# Shaping a nanobody against a bacterial ferredoxin domain

The target, a bacterial (2Fe-2S) ferredoxin domain-containing protein: MIEISICVGSACHLKGAPYIIKSLGKLVDKYNVKDKVNLKGEFCMGDCTKAVCVRVEDKIYSLNKENVQEFFQEIILRRIEK

The starting binder, a nanobody of 118 residues: QVQLVESGGGLVQAGGSLRLSCAASGFTFGDDVTAWFRRAPGKEREFVAAIVIDVDITFYTDSVKGRFTISRDHAKNTVSLQMNSLRPEDTAVYYCATYDDSEEEEYWGQGTRVTVSA

This is the structural model for those sequences.
């Protein structure tokens, strides 16, 4: 079970958090990995100045419209396959 | 014009339950993310729960997980928040918000007050 924590604070809301949330939810469904991935909302991960902060295990990633699909494929799906 | 209207707030004793509803007009819940936020007195607005409508994927802030359930009702065009095992710290104005990425628009309701007494 991989936990994906999405920053849902006020600053990240203005940076496109709803789009990232929608994209990750649809990707979990598209790849049929609901039983292997847990989406979670989290407040204030520290660095919300540029993009939507998302934490997987101990690493924080900065997501936007351009990189969310690659993030899912390269970070999430690879961890599931191991 | 899109409107979201929250209802179901009120005064309840700790350990009790409330069910909040978010009704939409001018908008049909379908390809959107709908969420509940709350603002306690003297605090910033905080995330409570969200649902990705078309795939029915839900998630919650840690403090309400296991106690609150977000769901949608296609027939009534509503999104609901079932709040069980309420605590005084759940006291807040609860807001419904929806994001429609096809229009790239966010819509917010006016809020419904929930007061949980000890």
């Amino acid at each position: 079970m991989i936990e994906i924590s999405i920053c849902v604070g006020s600053a990240c809301h203005l940076k496109g958090a709803p789009y990232i949330i929608k994209s990750l939810g649809k990707l979990v469904d598209k790849y049929n990995v609901k039983d292997k991935v847990n989406l979670k909302g989290e407040f204030c991960m520290g660095d919300c100045t540029k993009a939507v902060c998302v934490r997987v295990e101990d690493k924080i990633y900065s997501l936007n419209k351009e990189n969310v699909q690659e993030f899912f494929q390269e970070i999430i799906l690879r961890r599931i396959e191991k | 014009q899109v409107q979201l209207v929250e209802s179901g707030g009120g005064l309840v004793q700790a350990g009790g339950s409330l069910r909040l509803s978010c009704a939409a007009s001018g908008f049909t819940f379908g390809d959107d993310v709908t969420a509940w936020f709350r603002r306690a007195p003297g605090k910033e607005r905080e995330f409570v729960a969200a649902i990705v409508i078309d795939v029915d994927i839900t998630f919650y802030t840690d403090s309400v997980k296991g106690r609150f359930t977000i769901s949608r009702d296609h027939a009534k065009n509503t999104v609901s928040l079932q709040m069980n095992s309420l605590r005084p710290e759940d006291t807040a104005v609860y807001y419904c918000a929806t994001y429609d990425d096809s229009e790239e628009e966010e819509y917010w309701g006016q809020g419904t007050r929930v007061t949980v007494s000890a």

The site centers on a target helix carrying P18, I21, K22, G25, K26 and D29. Beside it lie H13, a strand running from N38 to G41, and the loop residues V8 and F43. The nanobody meets this surface with its three binding loops, CDR1, CDR2 and CDR3, and part of its framework. Residues are numbered sequentially along each chain, with no antibody scheme.

All structures and shifts in binding here are computed predictions, and none has been checked by measurement. Each variant is made from and compared with the working design, the best so far, which at first is the starting nanobody.

## CDR2 and its neighbors along the helix and strand

What's the binding verdict on V55N?

Unfavorable: weaker predicted binding. In CDR2, V55 rests against the target's D29. Asparagine is similar in size but polar, so the loss may reflect a preference for a nonpolar group. The variant cannot be placed reliably on the target, leaving its new contacts unknown.

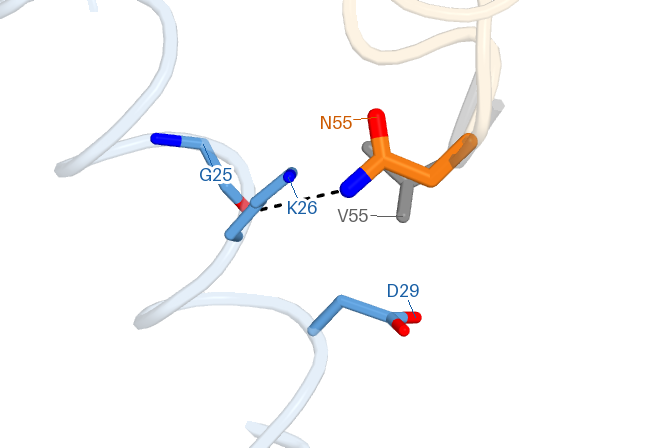
V55N near target G25, K26 and D29, with the old side chain gray, the new one orange and target residues blue. In every panel, a dashed line is a polar contact in that particular model; the discussion ignores those that don't recur across predictions.

If D31W, V55E and F59L were made together, would binding suffer?

Yes, it is predicted to suffer. D31W removes CDR1's salt bridges to target K22 and K26, and V55E brings an acid toward target D29. F59L removes a ring lying against target I21, L39, K40 and G41. No dependable model of the complex emerges, and any of these changes could be responsible.

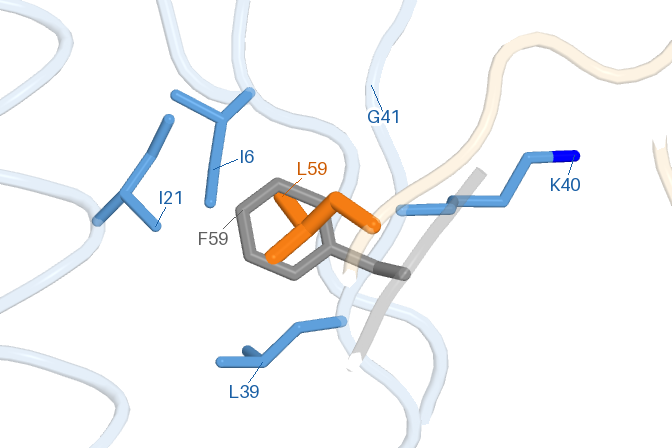
F59L beside target I6, I21, L39, K40 and G41.

Are D54G, V55Y and F59S tolerated without loss of affinity?

No, predicted affinity is lost. Glycine cannot keep D54's salt bridge to target K26, tyrosine adds bulk at binder position 55, and serine gives up most of F59's nonpolar surface. The bound arrangement is uncertain, and the effects cannot be separated.

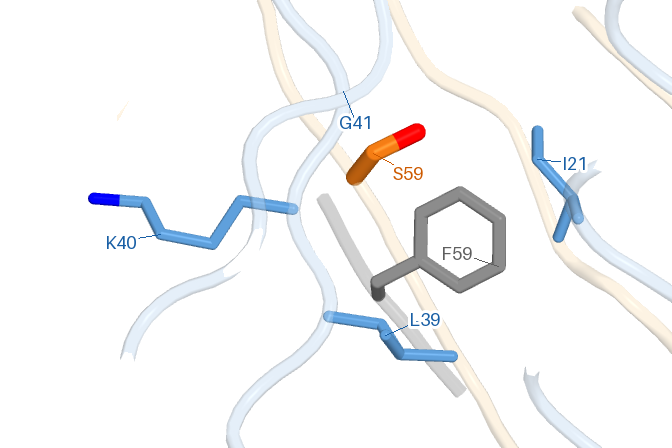
F59S beside target I21, L39, K40 and G41.

Up, down or flat: how does V52F affect binding?

Down, by prediction. V52 of CDR2 sits against target K22, in the middle of the site. A phenyl ring may be too large for that space, though there is no trustworthy structure of the variant to confirm crowding.

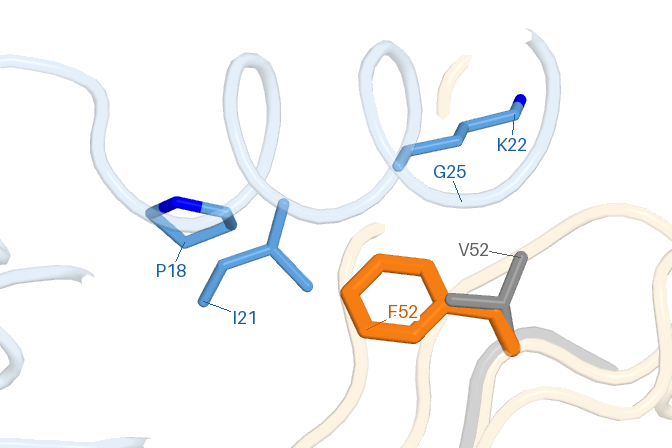
V52F laid onto the working design's pose, with target P18, I21, K22 and G25.

## CDR3 and the other loops around target P18 and H13

What's the verdict on D32S with Y99H?

Unfavorable: binding is expected to weaken. The binder's D32 has no lasting target contact, while Y99 in CDR3 covers target P18 and Y19. The smaller, more polar histidine may cover them less well, but the variant's placement is unclear and D32S could also matter.

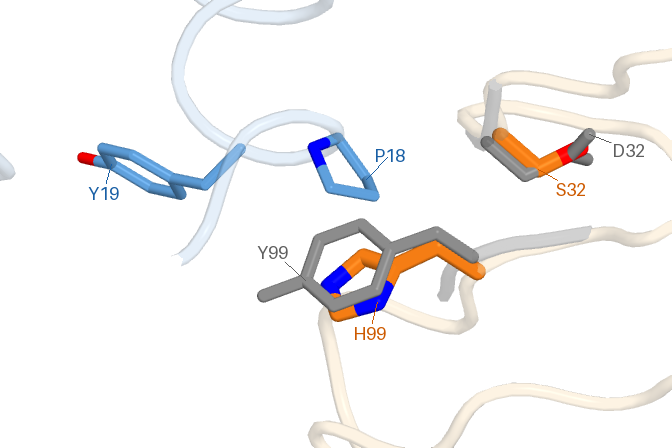
Y99H and D32S laid onto the working design's pose, with target P18 and Y19.

Would binding suffer with Y99F, D101R and E104D?

No, it is predicted to hold about steady. F99 keeps target P18 but loses Y19. R101 gives up a salt bridge to target K22 and only grazes that lysine and Y19, while D104 loses the salt bridge to target K65. The binder's E106 and W108 also stop packing against target H13. The contacts do not explain why these losses cost so little. With no gain, the changes are not kept.

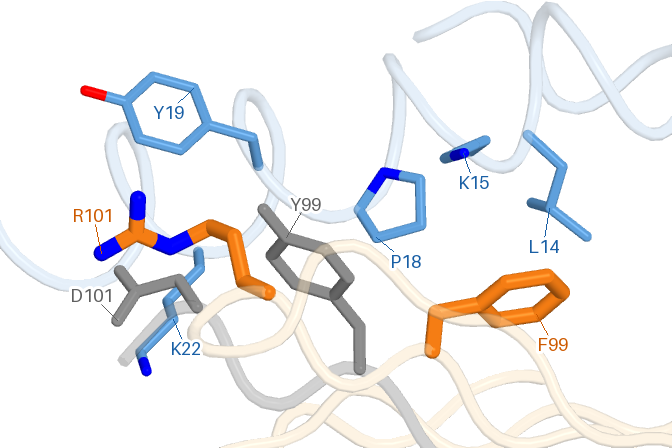
Y99F and D101R near target L14, K15, P18, Y19 and K22.

Are D32G, F59H and E106D tolerated without loss of affinity?

No, predicted affinity falls sharply. F59H puts a polar ring where the binder meets target I21 and L39. E106D shortens a side chain that hydrogen bonds to target H13, and D32G may loosen CDR1. Each is a possible cause, and no reliable complex is available to tell them apart.

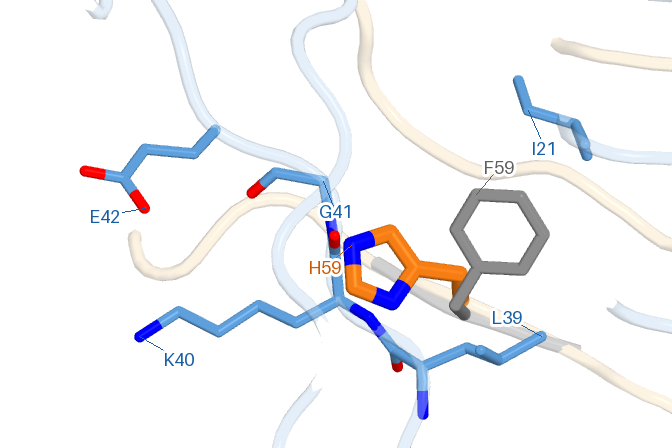
F59H laid onto the working design's pose, with target I21, L39, K40, G41 and E42.

## CDR2 around target G25 and D29

Does I57D send binding up, down or leave it flat?

Far down, in the prediction. The binder's I57 nestles against target G25, V28 and K34. The variant finds no convincing placement, but a likely cost is burying a charge against the helix, close to the target's acidic D29.

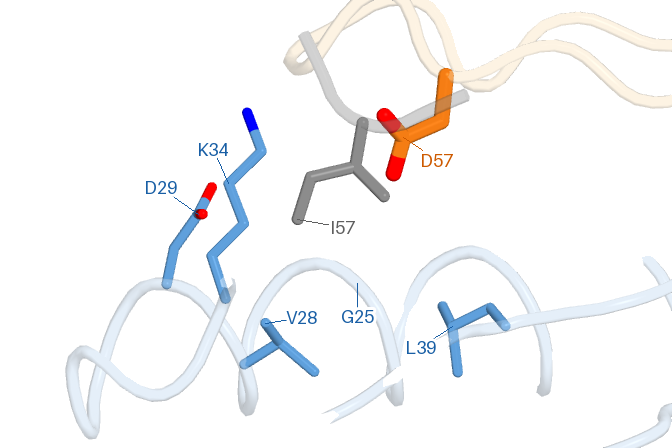
I57D among target G25, V28, D29, K34 and L39.

What's the binding verdict on I57S?

Unfavorable: weaker predicted binding, though less severely than with aspartate. Its new contacts are again uncertain. Serine avoids the charge, but it probably lacks the bulk to fill the space over target G25, which has no side chain.

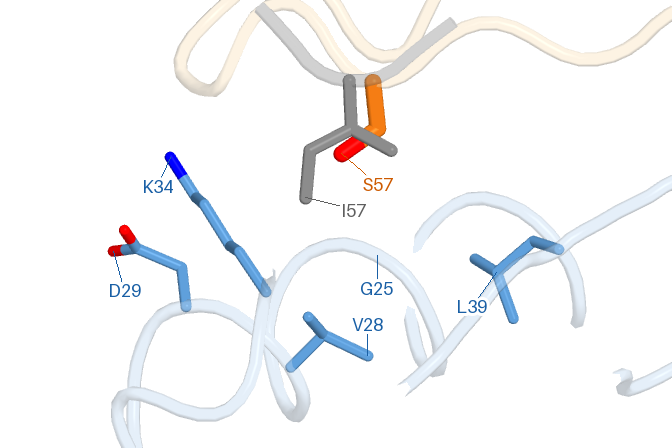
I57S among target G25, V28, D29, K34 and L39.

If V55Y were made alone, would binding suffer?

Yes, computed binding suffers. A large ring replaces the valine touching target D29, and no clear binding arrangement results. Since asparagine also does worse, this position seems to prefer a side chain that is both compact and nonpolar.

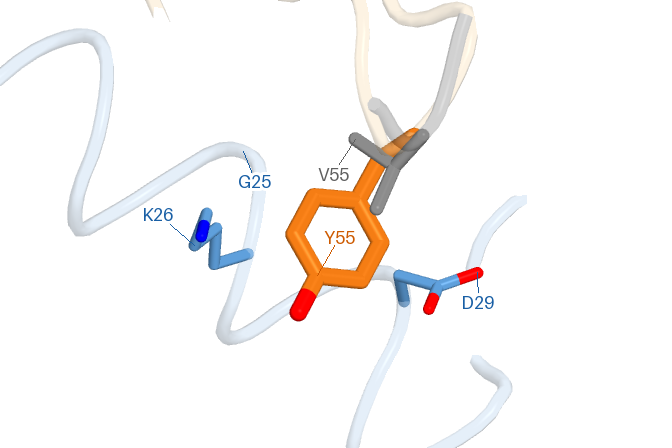
V55Y laid onto the working design's pose, with target G25, K26 and D29.

Is V55A with D101G tolerated without loss of affinity?

No, affinity is expected to drop. Alanine offers less surface to target D29, while glycine removes the salt bridge to target K22 and may make CDR3 more flexible. The complex is poorly defined. An earlier variant loses the same bridge at no net cost, so the bridge alone may not explain this result.

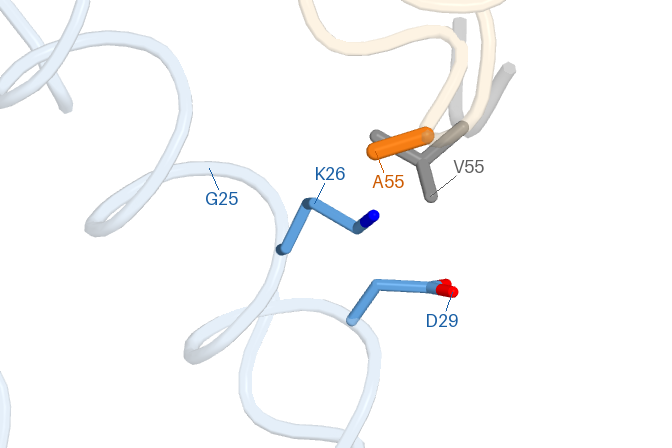
V55A near target G25, K26 and D29.

## The loops over target I21, K22 and K26

Up, down or flat: what do V33W, D54Q and F59W do to binding?

Down, as modelled. The binder's V33 touches target I21 and K22, and its F59 also touches I21, so two tryptophans could overfill this area. D54Q removes the charge paired with target K26. Without a dependable placement, crowding remains a guess.

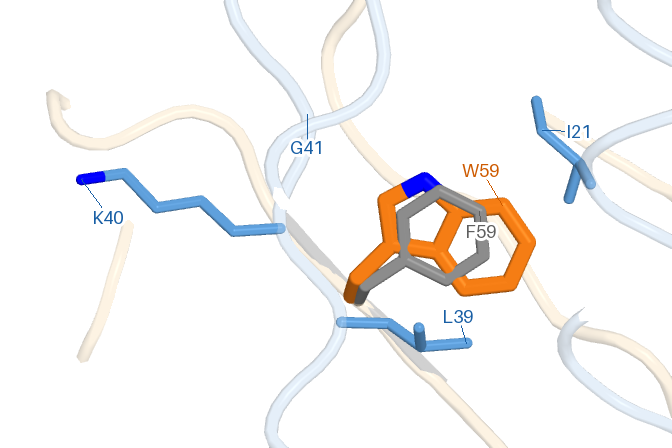
F59W laid onto the working design's pose, with target I21, L39, K40 and G41.

What's the verdict on D31T, V33F and E106Q?

Unfavorable: predicted binding weakens. Threonine cannot form D31's salt bridges to target K22 and K26, phenylalanine adds bulk over target I21, and glutamine neutralizes the partner of target H13. The new contacts are unresolved, and no single change can be blamed.

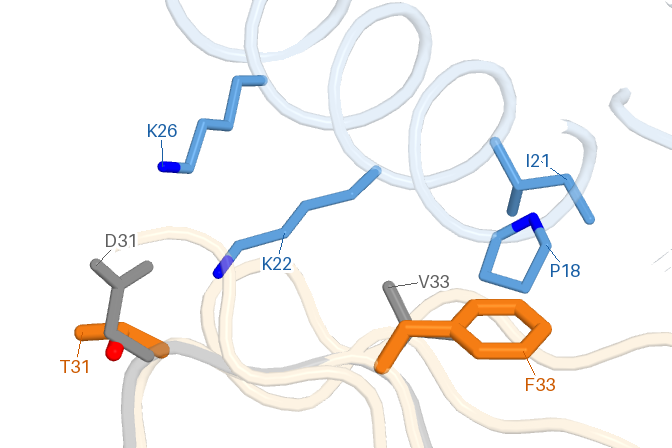
V33F and D31T near target P18, I21, K22 and K26.

Would binding suffer with D54Q alone?

No, it is predicted to stay about level. Q54 replaces the salt bridge to target K26 with a hydrogen bond and close packing, suggesting that a neutral polar partner is enough. Elsewhere, the binder's E106 and W108 leave target H13, and E106 meets target L14. The working design stays as it is.

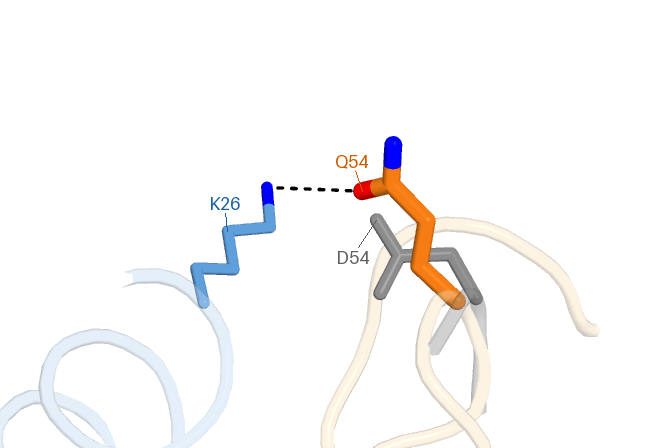
D54Q beside target K26.

## The two flanks of the helix

Are I57T and Y99W tolerated without loss of affinity?

Yes, and predicted affinity even improves. T57 gives up target V28 and K34 but stays against G25 and hydrogen bonds to its backbone. Threonine branches near the backbone as isoleucine does, which may explain why it suits a spot where serine does poorly. W99 spans target H13 and P18 in place of P18 and Y19.

The binder's F59 also gains target I6, and its own K65 hydrogen bonds to target N38, while E106 and W108 lose their packing against target H13. Neither change is tested alone, and both enter the working design.

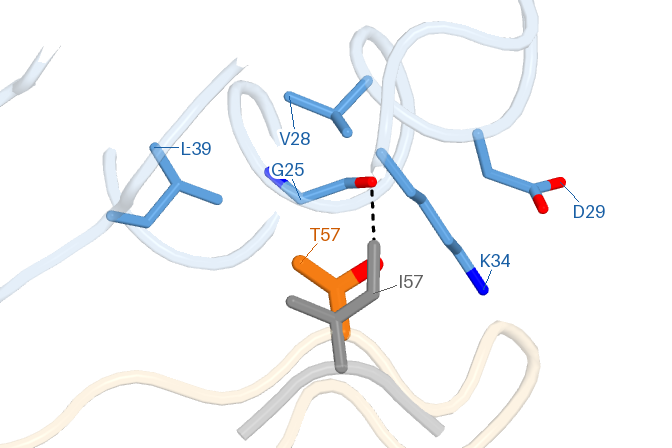
I57T among target G25, V28, D29, K34 and L39.

Up, down or flat: how does F59V affect binding?

Up, by prediction. V59 keeps target L39 and K40 but no longer reaches I6 or I21. Lost contacts do not explain a gain, though a compact, branched side chain may sit more comfortably against the strand. Leucine and serine appear here only alongside other changes, so they are not clean comparisons. F59V is carried forward.

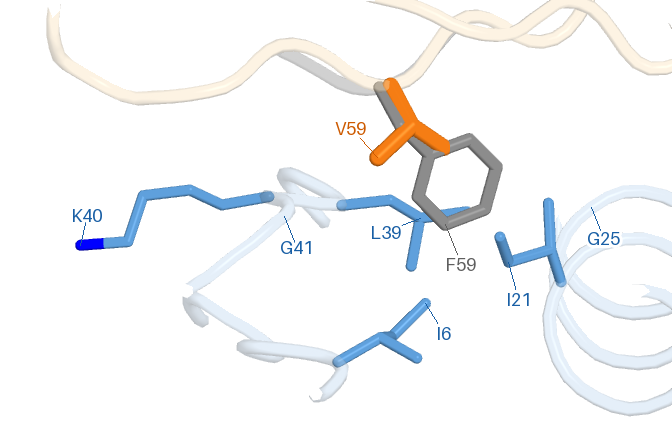
F59V beside target I6, I21, G25, L39, K40 and G41.

What's the binding verdict on I53V, D56G and E106Y?

Favorable: stronger predicted binding. Y106 keeps the hydrogen bond to target H13 and lays its ring against H13 and P18, both natural partners for an aromatic group. Before and after, binder position 53 has no lasting contact and position 56 only brushes target K34.

The binder's V33, T57 and T61 gain contact with target I21, L39 and F43, respectively. Its D31 loses a backbone hydrogen bond to target K22, and its F47 leaves target G41. Tyrosine is the most visible explanation, but the CDR2 changes could help by reshaping their loop. All three join the working design.

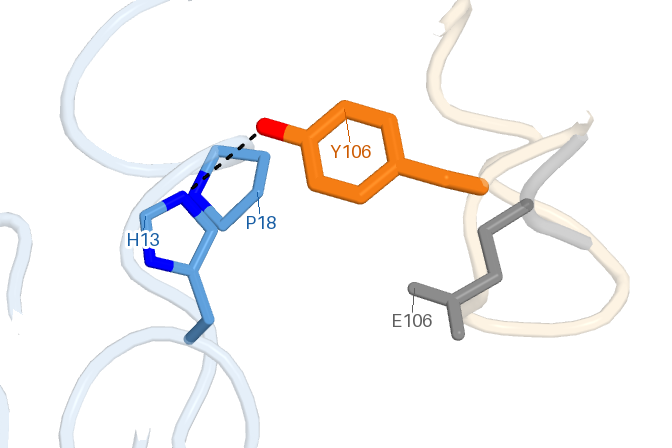
E106Y beside target H13 and P18.

If V59F, W99Y and Y106L were made, would binding suffer?

Yes, predicted binding suffers badly. F59 reaches target I6, I21, G25 and L39 but leaves K40, and Y99 touches target Y19 as well as P18. L106 still touches target H13 but loses the hydrogen bond and the contact with P18.

The binder's D31 and F47 regain their lost contacts, yet F47 and T61 leave target F43, and T57 leaves target L39. Undoing F59V and removing the ring at position 106 plausibly both hurt, and W99Y may contribute. These changes are discarded.

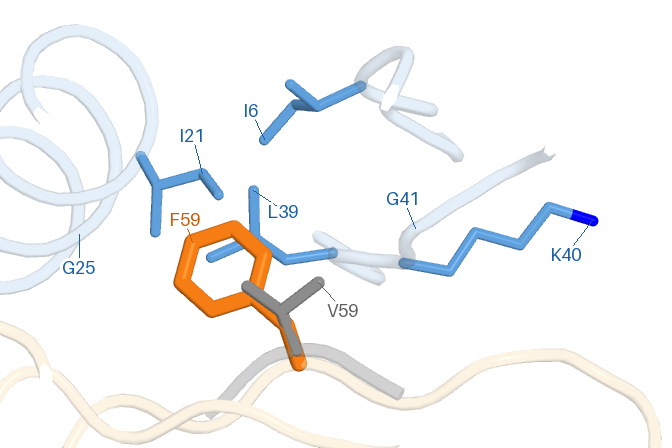
V59F beside target I6, I21, G25, L39, K40 and G41.

## The whole interface

The best design carries I53V, D56G, I57T, F59V, Y99W and E106Y. It is predicted to bind far better than the start, with moderate confidence in the modelled interface.

Its sequence: QVQLVESGGGLVQAGGSLRLSCAASGFTFGDDVTAWFRRAPGKEREFVAAIVVDVGTTVYTDSVKGRFTISRDHAKNTVSLQMNSLRPEDTAVYYCATWDDSEEEYYWGQGTRVTVSA

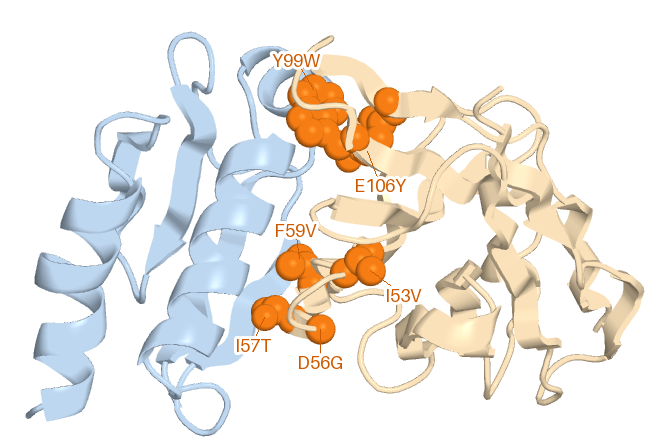
The final complex, with the target pale blue, the binder pale orange and side chains that differ from the start as orange spheres.

What does this target want from a binder?

The predictions favor acidic or polar partners for the target's lysines. Binder D31, D54 and D101 engage target K22 and K26, while D62 pairs with target K40 and E104 with target K65. Not every charge seems essential: glutamine serves at position 54, and one variant gives up the salt bridges from 101 and 104 with little net effect.

Along the helix and strand, they favor compact, branched side chains: valine at binder positions 33, 52, 55 and 59, and threonine at 57 to reach the backbone of target G25. Large rings fit best at target H13 and P18, where W99 and Y106 sit, although those two and T57 arrive only in combined changes.

The predictions argue most clearly against rings at binder positions 52 and 55, asparagine at 55, and serine or especially aspartate at 57. Less directly, they also discourage bulk at 33 and removing the acid at 31.